Mutations in a nanobody designed against ClpS

A tryptophan in a loop of ClpS, the ATP-dependent Clp protease adapter protein from Mycobacteriales, is touched by all three complementarity-determining regions (CDRs) of the nanobody examined here. The surrounding site includes a second tryptophan, a β-strand and a loop bearing two aspartates. Nothing in this account comes from a binding measurement; every structure and every effect is a prediction.

The target sequence is: MSSPSAPLATPDVELDVHTLSSENLPWLCIVWDDPVNLMSYVTYVFQTVLGFSKKRATELMMQVHTEGKAVVSSGEKDKVEGDVKKLHTAGLWATMQQAG

The starting nanobody, of 120 residues, is: EVQLVESGGGLVQPGGSLRLSCTTSTSSLTILMMGWYRQAPGKQRELVASITMFGRTRYADSMKGRFTISRDNARNTVFLEMNNLTTEDTAVYYCNADLFDESYIAYEYWGQGTQVTVSS

Computed backbone of the complex, before any changes:
Amino acid sequence: MSSPSAPLATPDVELDVHTLSSENLPWLCIVWDDPVNLMSYVTYVFQTVLGFSKKRATELMMQVHTEGKAVVSSGEKDKVEGDVKKLHTAGLWATMQQAG
Amino acid sequence: EVQLVESGGGLVQPGGSLRLSCTTSTSSLTILMMGWYRQAPGKQRELVASITMFGRTRYADSMKGRFTISRDNARNTVFLEMNNLTTEDTAVYYCNADLFDESYIAYEYWGQGTQVTVSS
Repeated sequence: MSSPSAPLATPDVELDVHTLSSENLPWLCIVWDDPVNLMSYVTYVFQTVLGFSKKRATELMMQVHTEGKAVVSSGEKDKVEGDVKKLHTAGLWATMQQAG
Repeated sequence: EVQLVESGGGLVQPGGSLRLSCTTSTSSLTILMMGWYRQAPGKQRELVASITMFGRTRYADSMKGRFTISRDNARNTVFLEMNNLTTEDTAVYYCNADLFDESYIAYEYWGQGTQVTVSS
């Protein structure tokens, strides 16, 4: 598989890349695989902390398990920082990065 | 500044073995995950194997059993042992690393690639 895991929340057209500066691109919240948390607990946290349906939370949890990471939220820096902090409080391993 | 330096590629006969290595230079970032991808002519780049900072390994199905990823954390180095190589393994192999800083901001880096050619 030469491409990354599930698509990031970035524009899918080349023109959007050329018309946006890197400062204006959204931030991404990424959850990483860890040896401590059970798959069912991760799914539960995605539902309760991030508001996903059970189906979508399960898909994201499976992506974390099979690919090592998944993008679980995106948006303005402050929103994503908040999501990272909530995930840390729940005991999950999370980072943030700006798209692009 | 982060640099990924790959080595170990080359020409090998079918059935042969190679060991790739990739060293990540960093003084301020922590490695989250490292891996190997490959791209054959006319094909999309594909995952070969990855290893997390916790030691969990992942392999593409077609490489399972023939390839082994490992790491030396003291040297920030990841290895790919490739055994029973076939002509279908001919590709440029790229090292990939995800690192993060003390504010939990992550960054992705790629090596320049190393050519592996399996040919009689």

Residues are numbered sequentially along each chain, without an antibody numbering scheme. Each mutant is built on the best design so far and compared with it, and the mutations always belong to the nanobody.

Mutant 1. Met53Tyr+Asp98Met is expected to weaken the complex with the target. In CDR2, Met53 rests against target Trp93, whereas the tyrosine finds no lasting contact. In CDR3, methionine keeps the contact of Asp98 with target Trp32 but cannot replace its salt bridge to target Lys69. The nanobody's Arg58 also loses its salt bridge to target Asp33. A few new contacts elsewhere apparently fail to compensate, although the cost cannot be divided between the two mutations. The starting design is retained.

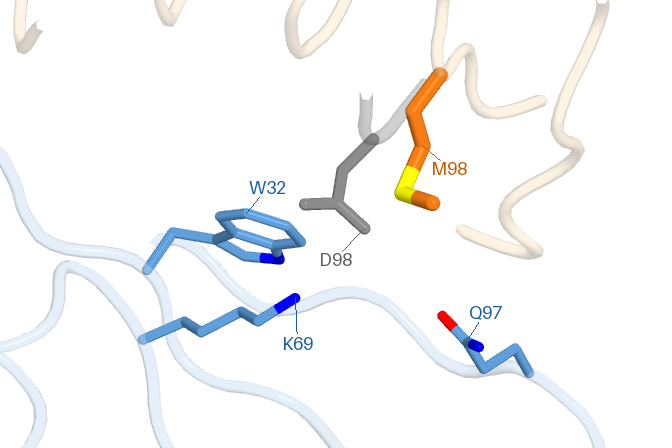
Asp98Met is shown with target Trp32, Lys69 and Gln97, with the old side chain in gray, the new one in orange and target residues in blue. Here and below, any dashes link polar atoms that lie close in one sampled model; the discussion ignores those that don't recur across predictions.

Mutant 2. For Asp98Leu+Tyr104Lys, the predicted affinity declines from that of the starting design, which stays in place. Leucine touches target Trp32 but, being uncharged, forfeits the salt bridge to target Lys69. Further along CDR3, lysine preserves the backbone hydrogen bond of Tyr104 to target Met96 and its contact with target His88, while exchanging target Trp93 for Val84. The nanobody shifts on the surface, and its Arg58 again loses the salt bridge to target Asp33. Both mutants so far remove the charge at position 98, which suggests, without isolating the effect, that it is useful.

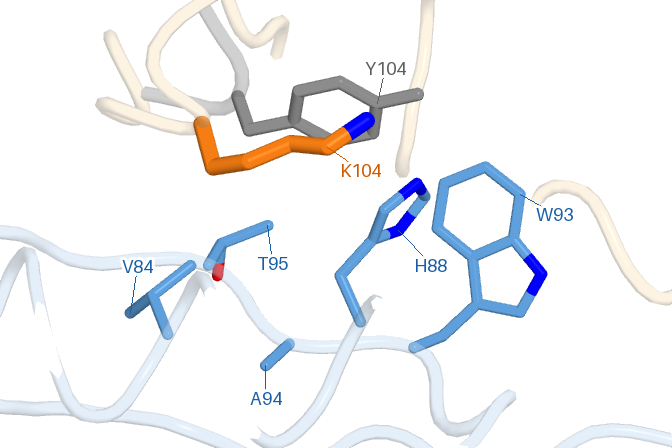
Tyr104Lys is shown with target Val84, His88, Trp93, Ala94 and Thr95.

Mutant 3. Relative to the starting design, Phe100Val is predicted to strengthen the association with the target. The phenylalanine in CDR3 lies against target Trp93 and Thr95, and the smaller valine reaches only Thr95. The loss of a contact does not itself explain the gain; one possibility is that the ring is too bulky to sit comfortably here. This mutant becomes the best design so far.

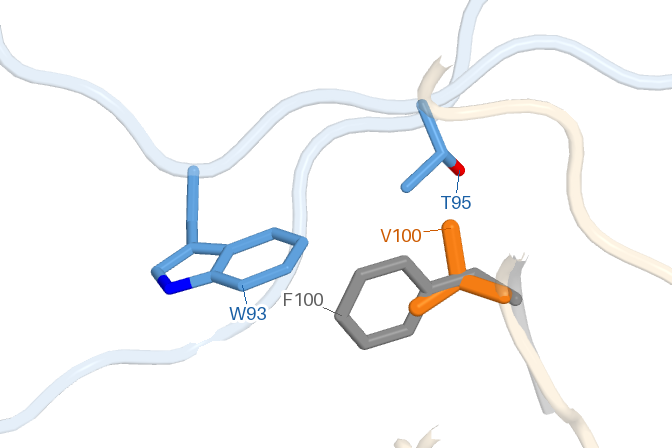
Phe100Val is shown with target Trp93 and Thr95.

Mutant 4. Arg58Tyr+Tyr104Asp is expected to loosen the complex. Arg58, in CDR2, forms a salt bridge with target Asp33 and hydrogen bonds to the backbone of target His65 and Thr66. Tyrosine still lies along target Thr66 and Glu67 and adds Gly68, but its neutral hydroxyl offers only a hydrogen bond to Asp33, and the backbone bonds disappear. Aspartate at position 104 keeps target His88 and the backbone bond to Met96 but loses Trp93. Either change could be responsible, and neither is kept.

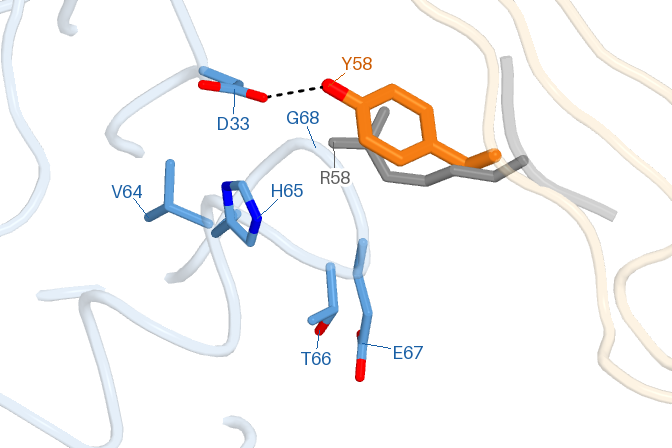
Arg58Tyr is shown with target Asp33 and the stretch from Val64 to Gly68.

Mutant 5. With Val100Ile, the computed affinity falls below that of the best design so far. Both side chains contact target Thr95 alone, so the contacts do not account for the difference. Since isoleucine and phenylalanine each fare worse than valine, additional hydrophobic bulk seems to bring no benefit at this position. Valine stays.

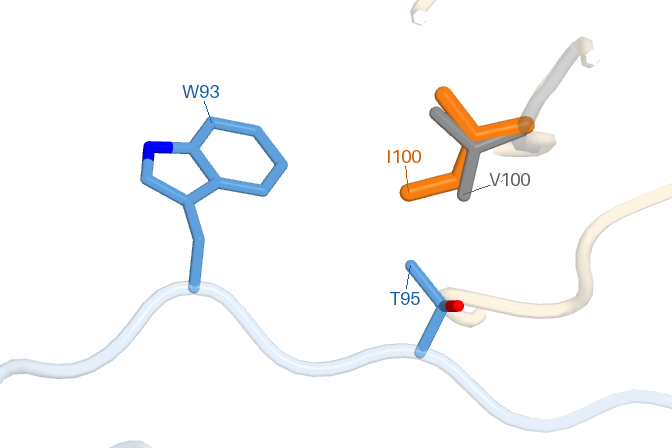
Val100Ile is shown with target Trp93 and Thr95.

Mutant 6. Relative to the best design so far, Tyr104Gly is predicted to weaken the association severely. The backbone hydrogen bond to target Met96 survives, but removing the side chain abolishes the contacts with target His88 and Trp93, and the nanobody's Phe54 no longer touches target Asp33. Because the mutation is made alone, it shows that the backbone bond is not enough. The tyrosine probably supplies useful packing, and glycine may also leave CDR3 more flexible and costlier to order. Tyr104 is retained.

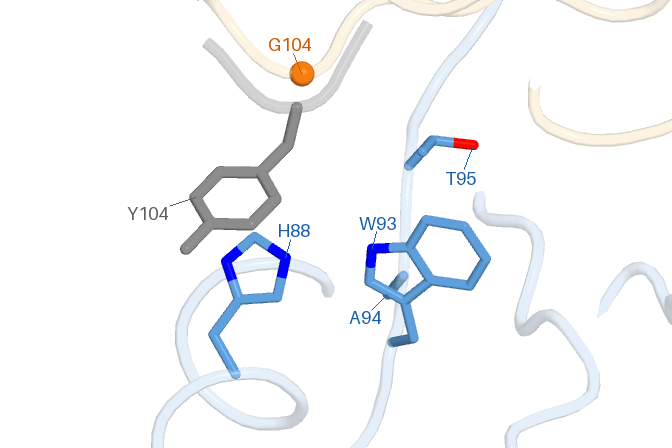
Tyr104Gly is shown with target His88, Trp93, Ala94 and Thr95.

Mutant 7. Arg58Tyr+Tyr104Val is expected to give a weaker complex. Valine maintains the contacts with target His88 and Trp93 and the backbone bond to Met96, and it also reaches Thr95. Tyr58 again trades the salt bridge to target Asp33 for a hydrogen bond and gives up the bonds to the target backbone. The nanobody's Met53 and Phe54 both lose touch with target Trp93. A decline with position 104 still well packed points toward the loss of the arginine, though only by inference. The pair is discarded.

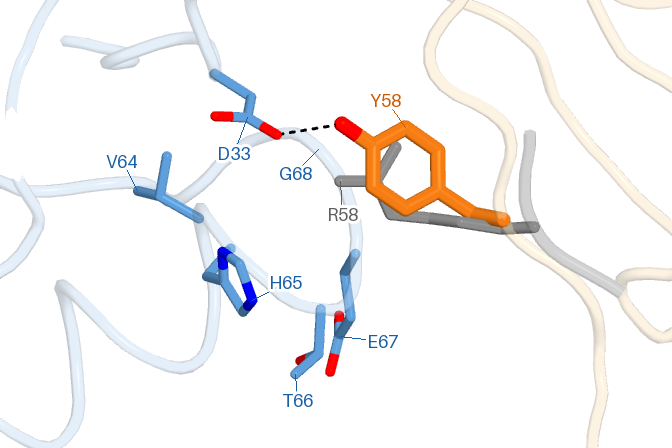
Arg58Tyr is shown with target Asp33, Val64, His65, Thr66, Glu67 and Gly68.

Mutant 8. The modelled affinity of Arg56Glu is lower than that of the best design so far. Arg56, in CDR2, lies against target Asp33 and forms a salt bridge with it, whereas glutamate touches only target Pro35. The nanobody's Phe54 also loses target Asp33, and its Arg58 loses packing against target Thr66. The broken ion pair is the likely cause, perhaps aggravated by placing a negative charge near an acidic loop. Arginine is kept.

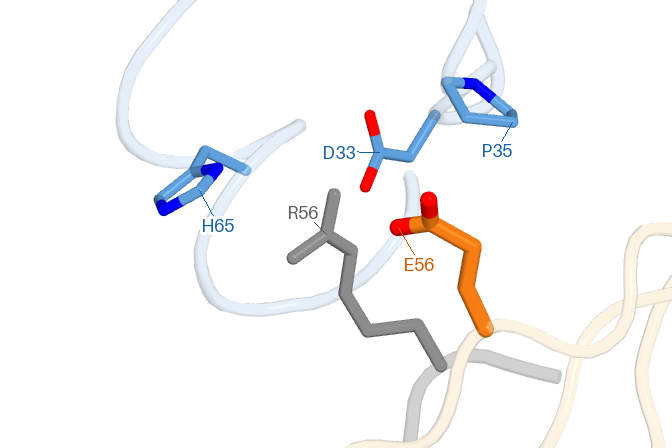
Arg56Glu is shown with target Asp33, Pro35 and His65.

Mutant 9. Compared with the best design so far, Val100Gln+Ala106Ser is predicted to tighten the association. Glutamine keeps the contact with target Thr95 and extends to Trp93, which it both touches and hydrogen bonds. Serine, also in CDR3, retains the alanine's backbone bond to target Met96, packs against Thr95 and adds hydrogen bonds to Thr95 and Gln97. The nanobody's Phe54 loses target Asp33 and its Tyr104 loses target Trp93, yet the balance is favorable. Polar side chains plausibly suit this strand because it offers hydrogen-bonding partners that valine and alanine side chains cannot use. Both mutations are carried forward, and the credit belongs to the pair.

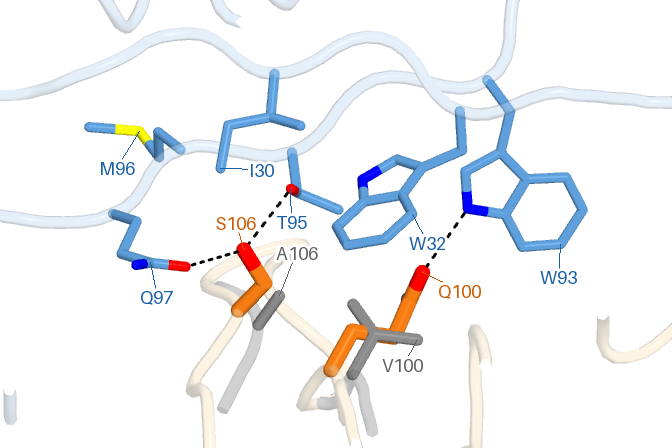
Ala106Ser and Val100Gln are shown with target Ile30, Trp32, Trp93, Thr95, Met96 and Gln97.

Mutant 10. Leu32Ile is expected to strengthen the complex with the target. This CDR1 residue lies against target Trp32 and Trp93 both before and after the change. Nearby, the nanobody's Phe54 regains target Asp33, while its Phe54 and Gln100 stop packing on target Trp93 and its Met33 leaves target Lys69. These exchanges offer no clear explanation, although the β-branched isomer may fit the two indole rings better. Ile32 joins the best design so far.

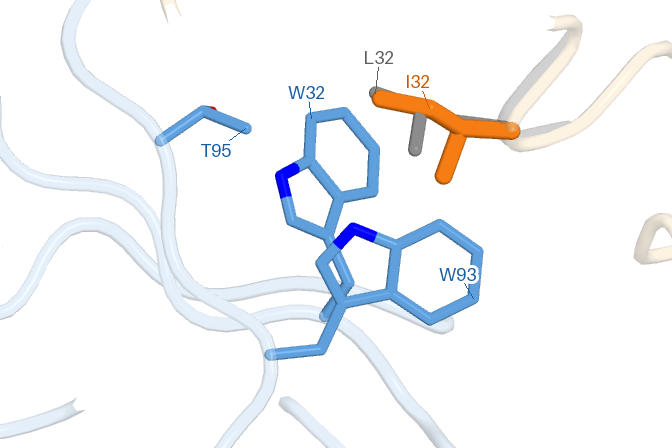
Leu32Ile is shown with target Trp32, Trp93 and Thr95.

Mutant 11. For Arg56Tyr, the prediction is a drop in affinity from the best design so far. Like glutamate, tyrosine loses the salt bridge to target Asp33 and settles against Pro35. The nanobody's Phe54 exchanges target Asp33 for Trp93, and its Met33 loses target Trp32. Since tyrosine is neutral, charge repulsion is evidently not needed for a decline at this position. The mutation is not adopted.

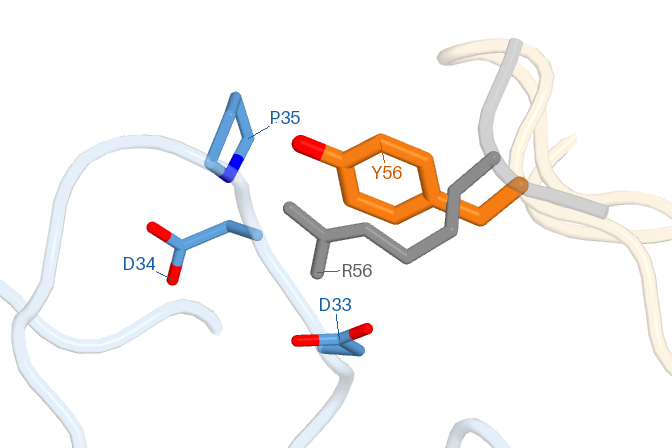
Arg56Tyr is shown with target Asp33, Asp34 and Pro35.

Mutant 12. Relative to the best design so far, Phe54Gly is predicted to weaken the association. The phenylalanine in CDR2 covers target Asp33, Asp34 and Pro35, whereas glycine only grazes Pro35. The nanobody's Arg58 also loses its salt bridge to target Asp33 and its bond to the backbone of target His65. The ring therefore seems both to provide packing and to help hold CDR2 where the arginine can reach its partners. Phe54 remains.

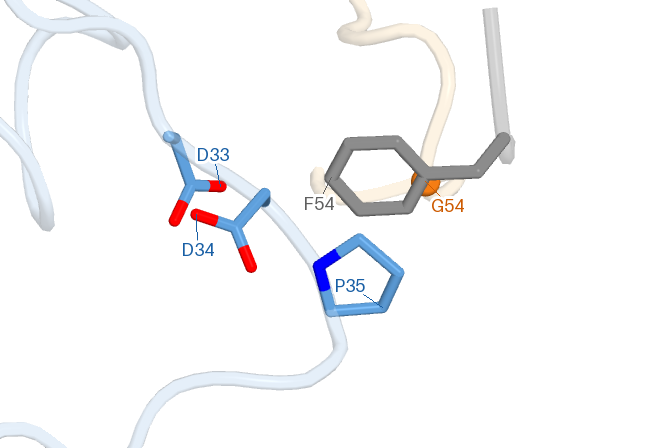
Phe54Gly is shown with target Asp33, Asp34 and Pro35.

Mutant 13. Gln100Met+Ser106Ala is expected to make the complex less stable. Methionine lies against target Trp93 and Thr95 but lacks the glutamine's hydrogen bond to Trp93. Alanine keeps the contact with target Thr95 and the backbone bond to Met96 but loses the hydrogen bonds to Thr95 and Gln97. The nanobody's Met33 also leaves target Gly68. With packing largely preserved, the result supports a role for the polar groups, though it cannot say which matters more. Gln100 and Ser106 are retained.

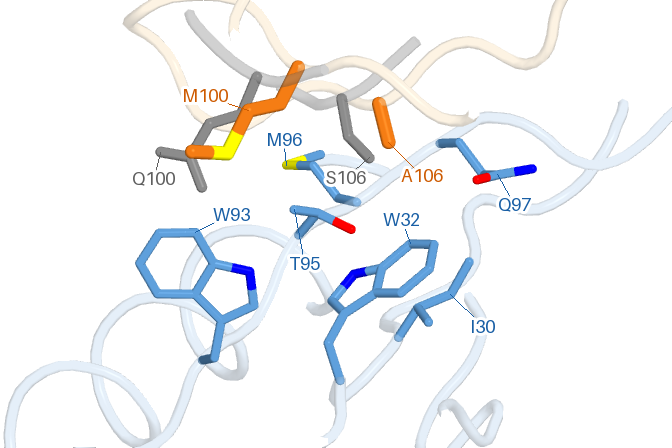
Ser106Ala and Gln100Met are shown with target Ile30, Trp32, Trp93, Thr95, Met96 and Gln97.

Mutant 14. With Leu29Met, the predicted affinity stays about level with that of the best design so far. Neither side chain at this CDR1 position makes a persistent contact with the target, so exchanging one hydrophobic residue for another presumably leaves the interface undisturbed. Leucine is kept.

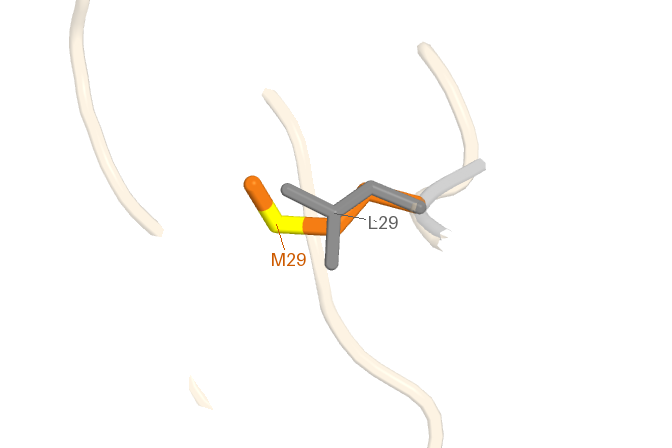
Leu29Met is shown, with no target residue close enough to be drawn.

Mutant 15. Against the best design so far, Arg56Ile is predicted to weaken the association. Isoleucine touches target Pro35 in place of Asp33, and the nanobody's Phe54 again exchanges target Asp33 for Trp93. Acidic, aromatic and aliphatic replacements thus all decline, and all lack the salt bridge, which argues that contact with the proline is a poor substitute for it. Arg56 stays.

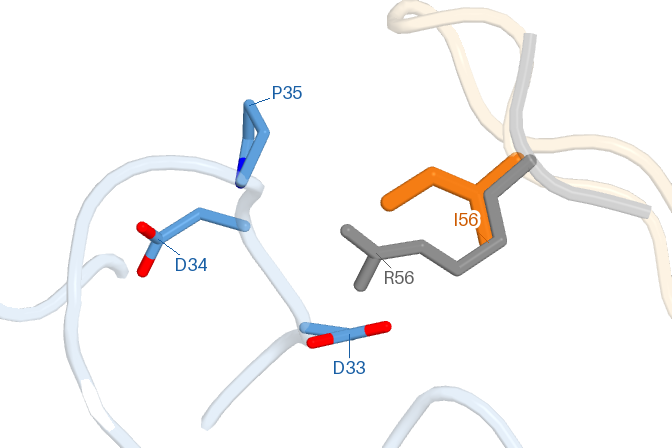
Arg56Ile is shown with target Asp33, Asp34 and Pro35.

Mutant 16. Ile105Thr is expected to leave the strength of the complex essentially unchanged. Both side chains at this CDR3 position merely brush target Trp27 and Met96, which probably explains why a change in polarity matters so little. New contacts of the nanobody's Met33 with target Lys69, and of its Arg58 with target Asp33, bring no evident advantage. Isoleucine is retained.

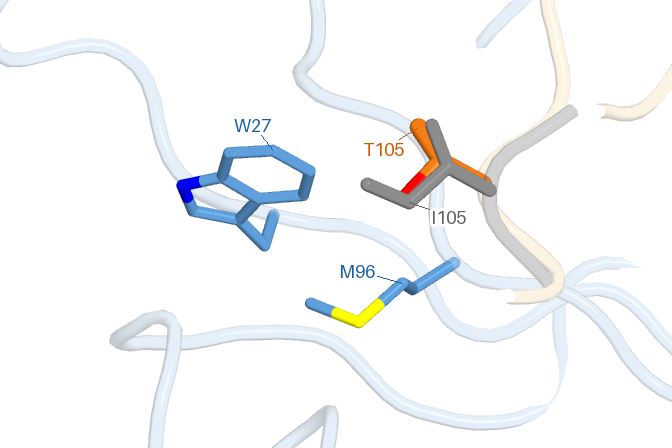
Ile105Thr is shown with target Trp27 and Met96.

The best design overall is mutant 10, which differs from the start by Leu32Ile+Phe100Gln+Ala106Ser. It is predicted to bind far better than the starting nanobody, and its interface is modelled with confidence.

Its sequence is: EVQLVESGGGLVQPGGSLRLSCTTSTSSLTIIMMGWYRQAPGKQRELVASITMFGRTRYADSMKGRFTISRDNARNTVFLEMNNLTTEDTAVYYCNADLQDESYISYEYWGQGTQVTVSS

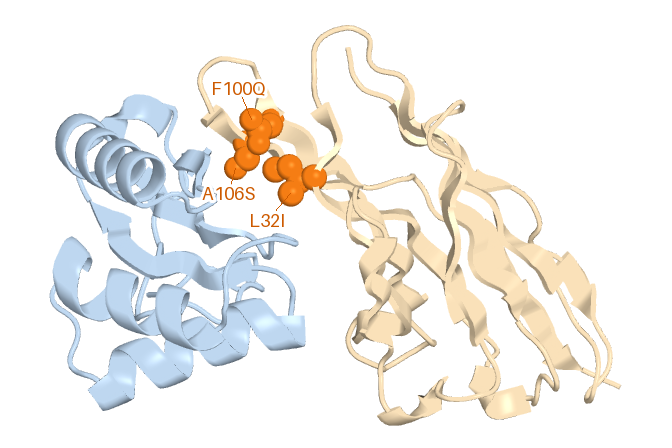
The final complex is shown with the target in pale blue, the nanobody in pale orange and the side chains that differ from the start as orange spheres.

The predictions favor a binder that meets each part of this site with its own chemistry. At the target's Asp33 loop, they favor arginine at nanobody position 56 and a large side chain such as phenylalanine at 54. Arg58 and Asp98 also appear worth keeping, as partners for target Asp33 and Lys69, although they are replaced only in double mutants. The nanobody's Glu108 forms a further, untested salt bridge to target Lys69. Against target Trp32 and Trp93, the preferred arrangement is hydrophobic, with isoleucine at nanobody position 32 supported by Met33 and Met53.

Along the target strand from Thr95 to Gln97 and the adjacent Trp93, the predictions favor the hydrogen-bonding pair Gln100 and Ser106. Nanobody positions 104 and 106 bond to the backbone of target Met96, and 104 also needs a substantial side chain against target His88, with tyrosine the best of those examined. Positions 29 and 105 tolerate the single substitutions tried. The changes to avoid are glycine at 54 and especially at 104, hydrophobic side chains larger than valine at 100, and the removal of the charges that pair with target Asp33 and, probably, Lys69.